# Designing a minibinder against a Neochlamydia GyrI-like protein

The target was a GyrI-like domain-containing protein from an unclassified Neochlamydia, possibly a single domain of it. Its site combined helices, strands and loops, with hydrophobic side chains bordered by polar ones.

Target sequence: MLKTIIQLPEIKLVGITSRTNNSLEKDPSSAKISSTIQTYFQGACSEKILYRAKPGITHCVYTDYESDLKGDYTYFIGEEVSKFAEMAEGFSALVIPARNYVKFTSNPGTLPSLCINMWQEIWSMSAQDLGGEREYLADFEIYDDRASNHQNAILDIYIGIKSENQRPSCT

Starting binder, 74 residues in three helices: QKFSDEEIAFILKQLAFIVAIIISAGPNSPDAKSVKDEILEYVKYIAEKSGDGDDSVKEFLRSLARLLDRLLNQ

Predicted structure:
Amino acid sequence: MLKTIIQLPEIKLVGITSRTNNSLEKDPSSAKISSTIQTYFQGACSEKILYRAKPGITHCVYTDYESDLKGDYTYFIGEEVSKFAEMAEGFSALVIPARNYVKFTSNPGTLPSLCINMWQEIWSMSAQDLGGEREYLADFEIYDDRASNHQNAILDIYIGIKSENQRPSCT
Amino acid sequence: QKFSDEEIAFILKQLAFIVAIIISAGPNSPDAKSVKDEILEYVKYIAEKSGDGDDSVKEFLRSLARLLDRLLNQ
């Protein structure tokens, strides 16, 4: 994985959400993310989003953390918009804040294991390895054209880090 | 060795994500066989490593594999 620290501007997104936690998600009978994803794609939700800035690029966002991975969080799936407008029933607006992020870009690989392995590697990193302490404000996966071939995909994952932990490695 | 909650959660999420994309694309998806094979590898891996709660995880993964089989046999 290539790792770089980047400051991103605000990102406006429209999509659908569910509120969950990993105790619920580890059990298929209580999991909410899989049904949210199924609704999104089988319901052609992307086609109902007005003013898509980069049509076809899917954002999967973990946000509104109660604490960290042990608490409740919101899962969001949707696309970036240039502006907010009237939304169909069941849709939500989400704003990813302007922040410092660690951007991980994968080597070419096979989905789904590519994404699973990226997350496992990220979870094994200390704050020093990451380049800052995790903020648990917004973390996200971006599926663009490089991810369309699942047998030879490139995936970006963004991890939110606290700005005071963004000190240059030099002095 | 048991999987952590977040590991199981994200395995299930990512497999459901890719399966949902493949089903939405219909018979034109060239990736369905490779994804089915990876799902079955995760079933084997969980079977070798897991405790009690993972039977429902394995059955869910097999149901995803069956969905991909139906797509591949169209």

Nothing was measured: all structures and effects here came from structure prediction. Each variant changed the binder and was compared with the current lead, initially the starting design.

## The middle of helix 1

With A16S+A20Q, the modelled complex seemed much more tightly bound, and this variant became the current lead. S16 kept alanine's contact with target S34. A20 had hardly reached target I37, Q38 and F41, whereas Q20 lay against them and hydrogen-bonded to target Q42. A longer side chain with a polar tip plausibly suited this mixed surface, though neither change was tested alone.

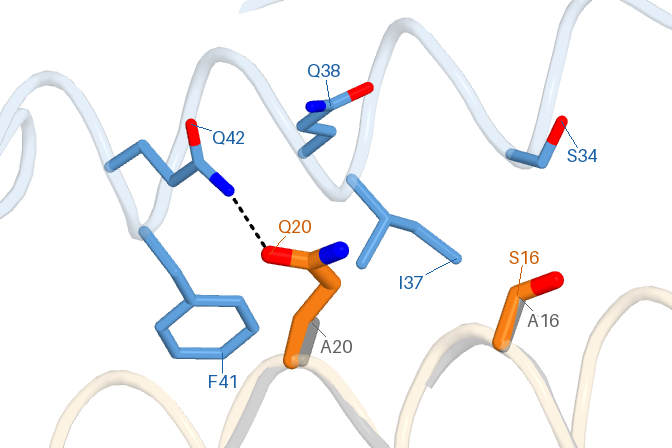
A16S+A20Q by target S34, I37, F41 and Q42, with old side chains gray, new ones orange and target residues blue. These views use one predicted model apiece and draw its polar contacts as dashes; only those that persist from model to model count as bonds in the text.

Once F17M+Q20M was introduced, the binder became far weaker in the prediction. M17 kept most of phenylalanine's contacts, including target I37, F41 and Y143, but lost T58. M20 still packed but had no amide to bond with target Q42, which may have contributed.

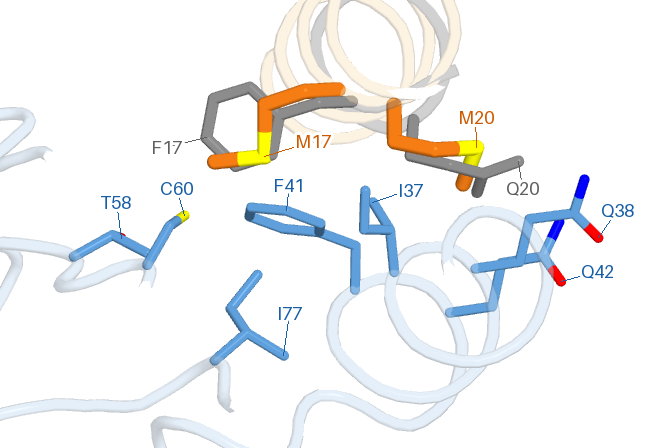
F17M+Q20M among target I37, F41, Q42 and T58.

## The start of helix 1 and the central contacts

E6D+S56G raised predicted affinity and was carried forward. The shorter D6 kept the salt bridge to target K70 and the contact with W123, and added a hydrogen bond to target N22. Position 56 only grazed the target with either residue. Binder E7 also gained a bond to target Q120, so better polar pairing here may have helped.

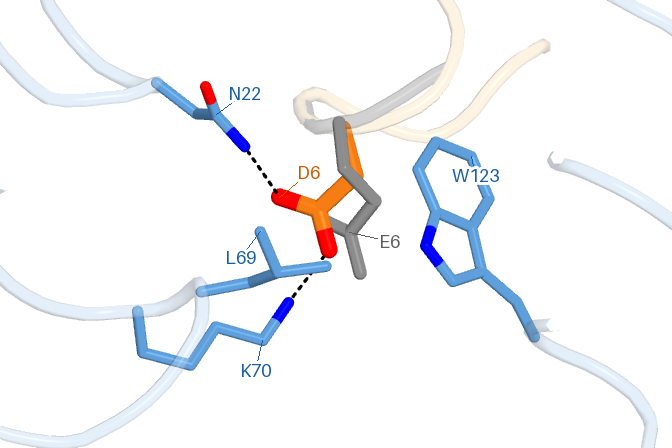
E6D beside target N22, K70 and W123.

Introducing D5E+I18F sharply decreased predicted affinity. E5 gave up the salt bridge to target K26 and bonded to target S23 instead. F18 added target Y143 to isoleucine's contacts with L111, P112 and H150. Binder D31 and V35 lost contacts, suggesting that the bulkier ring may have disturbed helix 2.

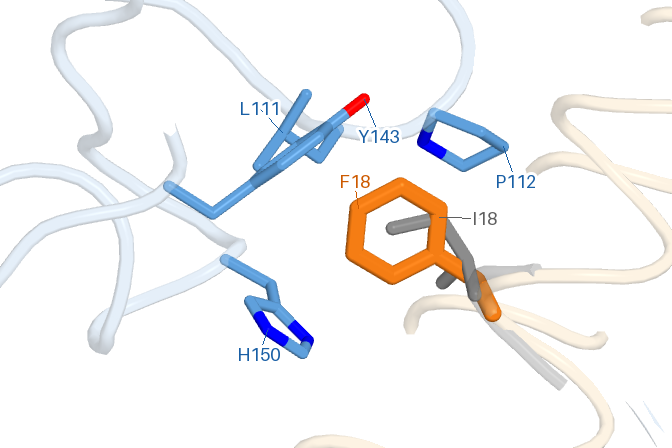
I18F near target L111, P112, Y143 and H150.

With K13N+Q14K, the complex seemed much more loosely bound in the model. The salt bridge to target E141 passed from binder position 13 to 14, and both new residues bonded to target Y62. However, Q14's hydrogen bond to target Y143 and its contact with P112 disappeared. Keeping the charge pair was apparently not enough.

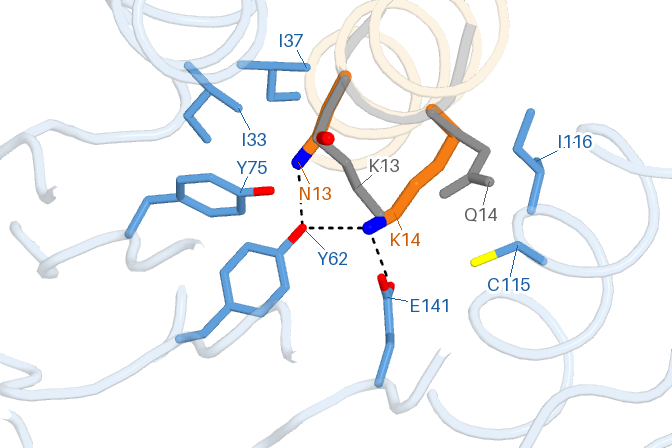
K13N+Q14K near target Y62, C115, I116 and E141.

## The flanks of the interface

Once V35D+F60R was introduced, the binder became a weaker predicted binder. V35 had rested on target P112, while the charged D35 made little contact. R60 kept phenylalanine's contact with target P28 and bonded to target S34 and the E25 backbone. Binder L12 and L15 lost packing too, so the new bonds may not have repaid the lost hydrophobic contact.

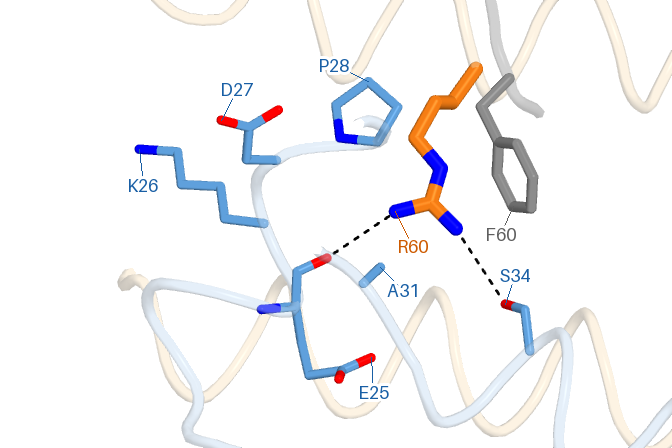
F60R beside target E25, P28 and S34.

E7Q+E59R greatly lowered predicted affinity. Q7 stayed against target W123 but lost the hydrogen bond to Q120. Position 59 had no lasting target contact before or after. The contacts hardly explained so large a drop.

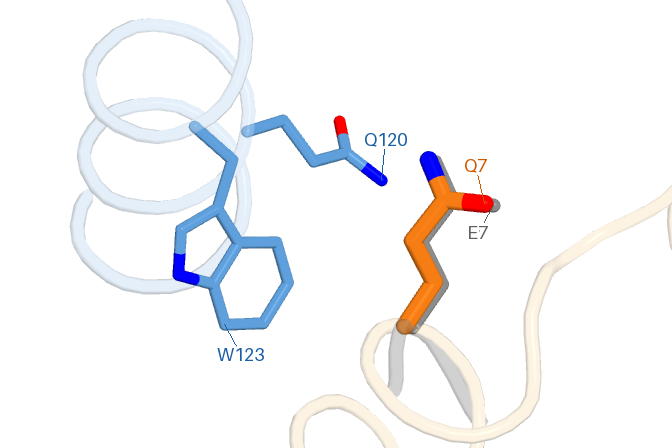
E7Q beside target Q120 and W123.

Introducing I11V+A25K strongly decreased computed affinity. The smaller V11 still touched target I116, and K25 reached the backbone of target S148, where alanine had made no steady contact. Binder D31 and V35 let go of target H150 and P112, so the cost may have been indirect.

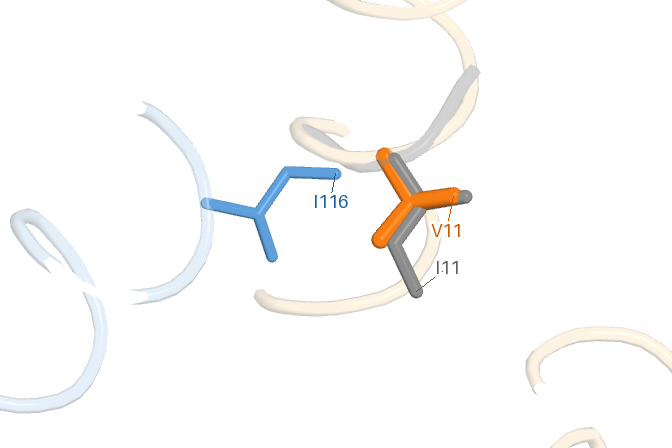
I11V against target I116.

With I22L+S34D, the predicted complex seemed far looser. L22, like isoleucine, only brushed target H150. D34 replaced serine's packing on target Q151 with a backbone hydrogen bond. Binder D31 again lost target H150, and binder V35 moved from P112 to H150, suggesting a less favorable seating of helix 2.

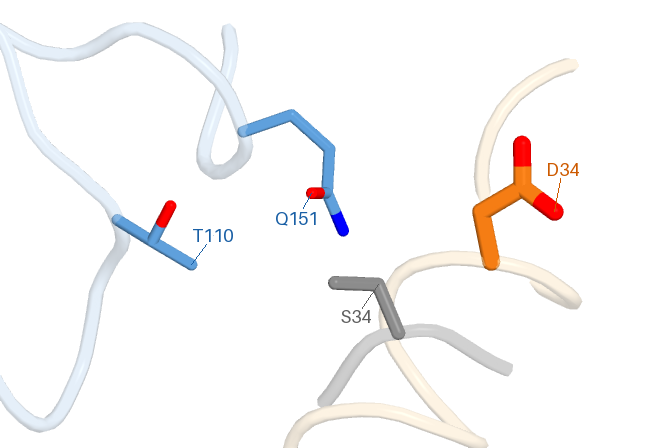
S34D near target T110 and Q151.

## Helix 1 along the aromatic patch

Once F10Y+Q14H was introduced, predicted binding became far weaker, and the binder could not be placed reliably. F10 had lain against target Y62, W119 and W123, while Q14 had bonded to target Y143. An added hydroxyl or a rigid imidazole may have fitted poorly, but there were no trustworthy new contacts to check.

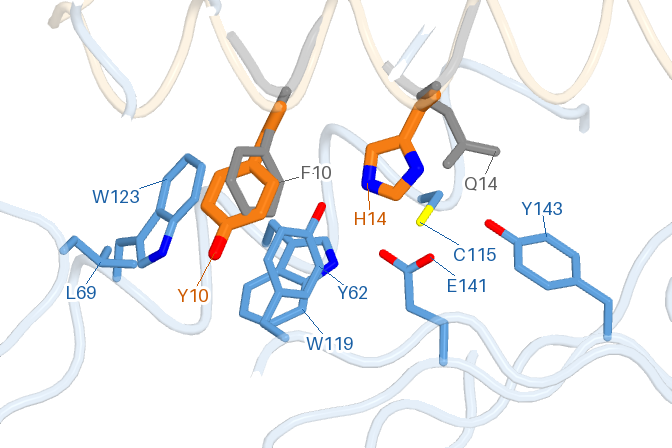
F10Y+Q14H near target Y62, W119, W123 and Y143.

E7Y+A9E lowered predicted affinity steeply and also left the binding position uncertain. E7 had bonded to target Q120, and A9 had fitted against target N22 and E25. A glutamate at position 9 could have crowded or repelled target E25, though this remained conjecture.

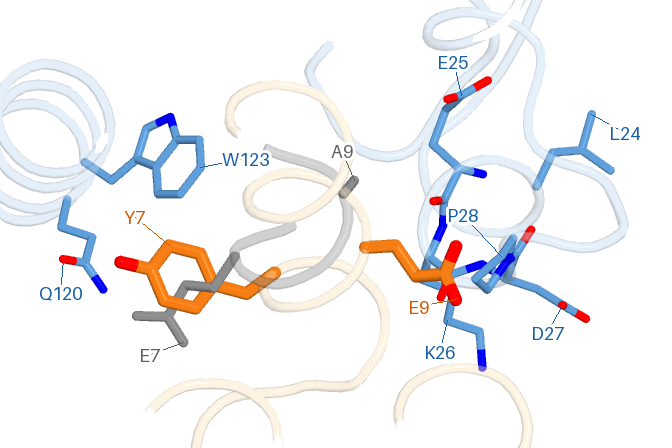
E7Y+A9E laid onto the earlier design's pose, near target E25, Q120 and W123.

## The loops at the edges of the site

Introducing D31E+S34E greatly decreased modelled affinity. D31 had hydrogen-bonded to target H150 and Q151, but E31 held no steady contact. E34 still packed on target Q151. Since the charge at position 31 was unchanged, side-chain length may have mattered there.

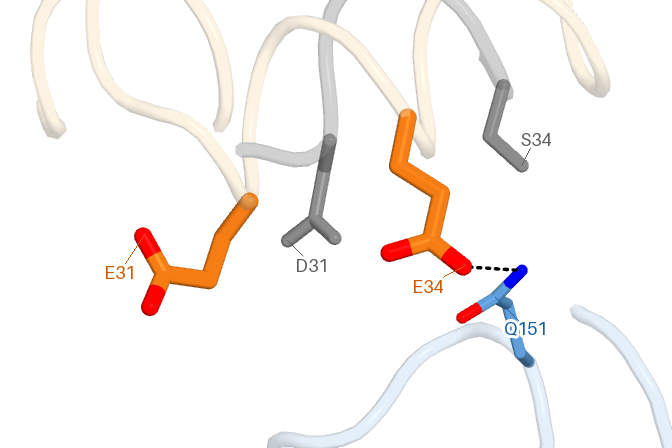
D31E+S34E near target Q151, with the old binder laid onto the new pose.

With I8V+L12Y, the modelled complex seemed much less tightly bound. V8 kept isoleucine's contact with target K26. Y12 stayed on target P28 but traded K26 for target A31 and S34. Binder I18 and E38 lost contacts further away, perhaps because the larger ring shifted the binder.

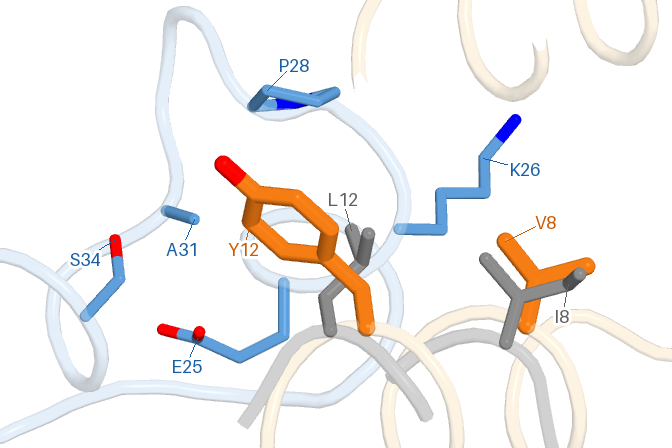
I8V+L12Y near target K26, P28, A31 and S34.

Once E7V+E38P was introduced, the binder became much weaker in the model. V7 touched target Q120 and W123 but could not hydrogen-bond through its side chain. E38 had packed on target T110 and P112 and bonded to the side chain and backbone of S113, whereas P38 scarcely reached the target. Proline may also have distorted helix 2.

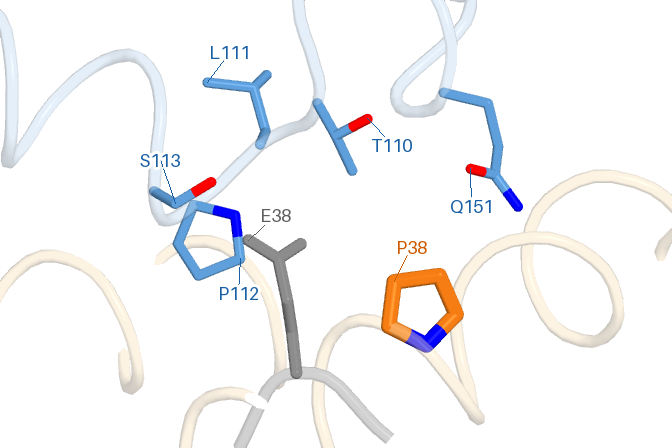
E38P near target T110, P112 and S113.

F3G+D31E cut predicted affinity heavily. G3 lost phenylalanine's marginal contact with target Q120. E31 only skimmed target N149 and H150, without aspartate's hydrogen bonds. This again hinted that the loop preferred the shorter acid, although the glycine could have contributed.

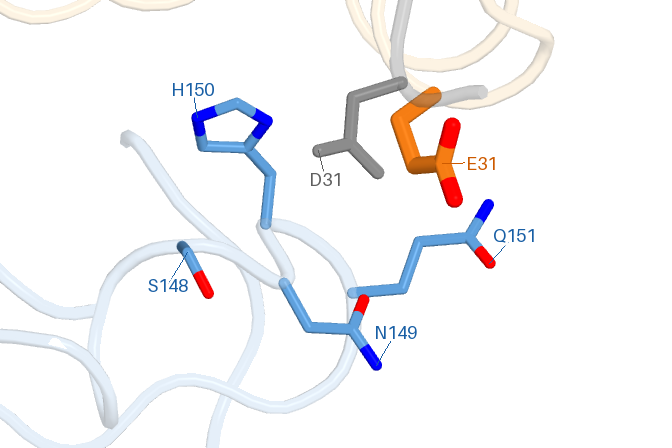
D31E beside target N149, H150 and Q151.

## The groove and its polar partners

Introducing F10L+F17L increased predicted affinity, and this variant became the current lead. L10 kept target W119 and W123 and exchanged Y62 for I116. L17 kept target I37, F41, C60 and Y143 but lost T58 and I77. Binder K13 and S24 gained contacts with target Y75 and F41, so the smaller leucines may have let helix 1 settle better. Losing target T58 was therefore unlikely to explain the earlier F17M+Q20M result alone.

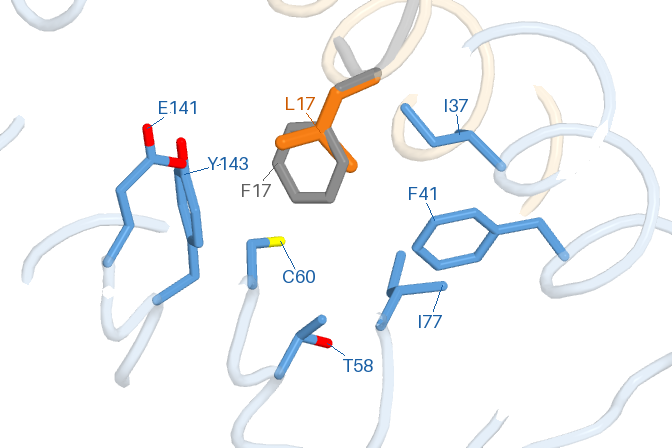
F17L among target I37, F41, C60 and Y143.

With L10S+D31E, the complex seemed far more loosely bound, and no dependable binding position was predicted. The changes replaced the leucine on target I116, W119 and W123 and the aspartate bonded to target H150 and Q151. Serine was probably too small and polar for that patch, but D31E had accompanied large losses twice before.

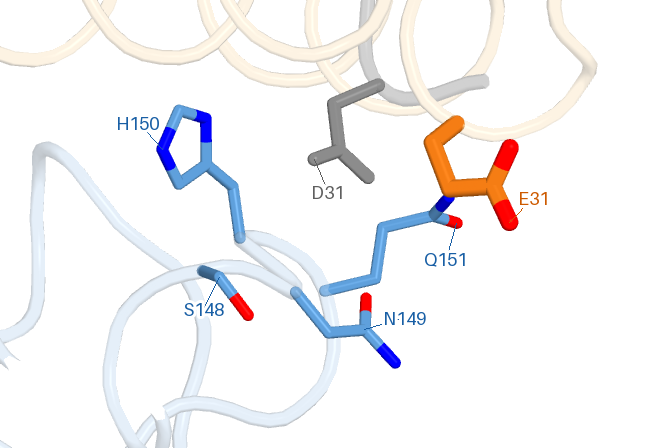
D31E laid onto the earlier design's pose, near target H150 and Q151.

Once K13R+E38L was introduced, the binder became weaker in the prediction. R13 bonded to target Y62 but lost lysine's salt bridge to E141. L38 kept target P112 but lost T110 and the bonds to S113. Either polar loss could have been responsible.

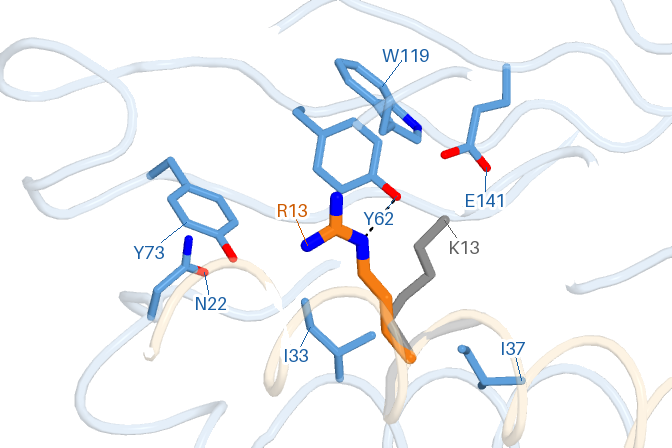
K13R near target I33, Y62 and E141.

## What the target favors

The best design carried A16S+A20Q, E6D+S56G and F10L+F17L. It had a confidently modelled interface and was predicted to bind much more tightly than the start.

Final sequence: QKFSDDEIALILKQLSLIVQIIISAGPNSPDAKSVKDEILEYVKYIAEKSGDGDDGVKEFLRSLARLLDRLLNQ

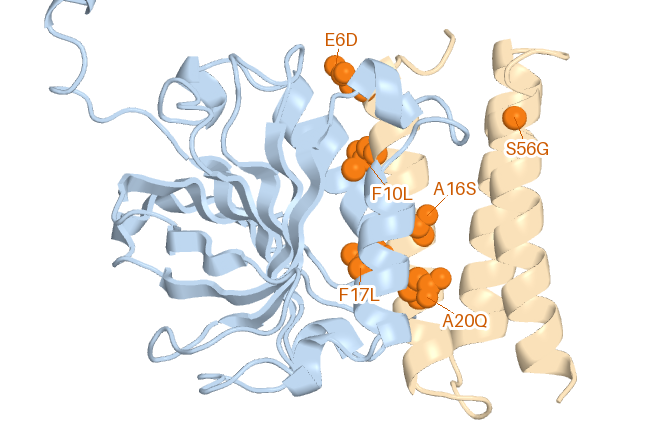
The final complex, with the target pale blue, the binder pale orange and side chains that differ from the start as orange spheres.

Because changes came in pairs, preferences at single positions remained inferences. The predictions favored a hydrophobic face on binder helix 1: L10 on target W119 and W123, L17 on target I37, F41 and Y143, and I18 on target L111 and P112.

Around that face they favored polar side chains of the right reach. Binder D5, D6 and K13 paired with the charges of target K26, K70 and E141, while binder E7, Q14 and Q20 hydrogen-bonded to target Q120, Y143 and Q42. On helix 2, binder D31 held target H150 and Q151, V35 covered target P112, and E38 bonded to target S113.

The predictions argued against larger rings at binder positions 12 and 18, hydroxyl-bearing residues at 10, glutamate at 9 or 31, aspartate at 35, and giving up the polar bonds at 13, 14, 20 and 38. A new hydrogen bond seldom came with a predicted gain when established contacts were lost alongside it.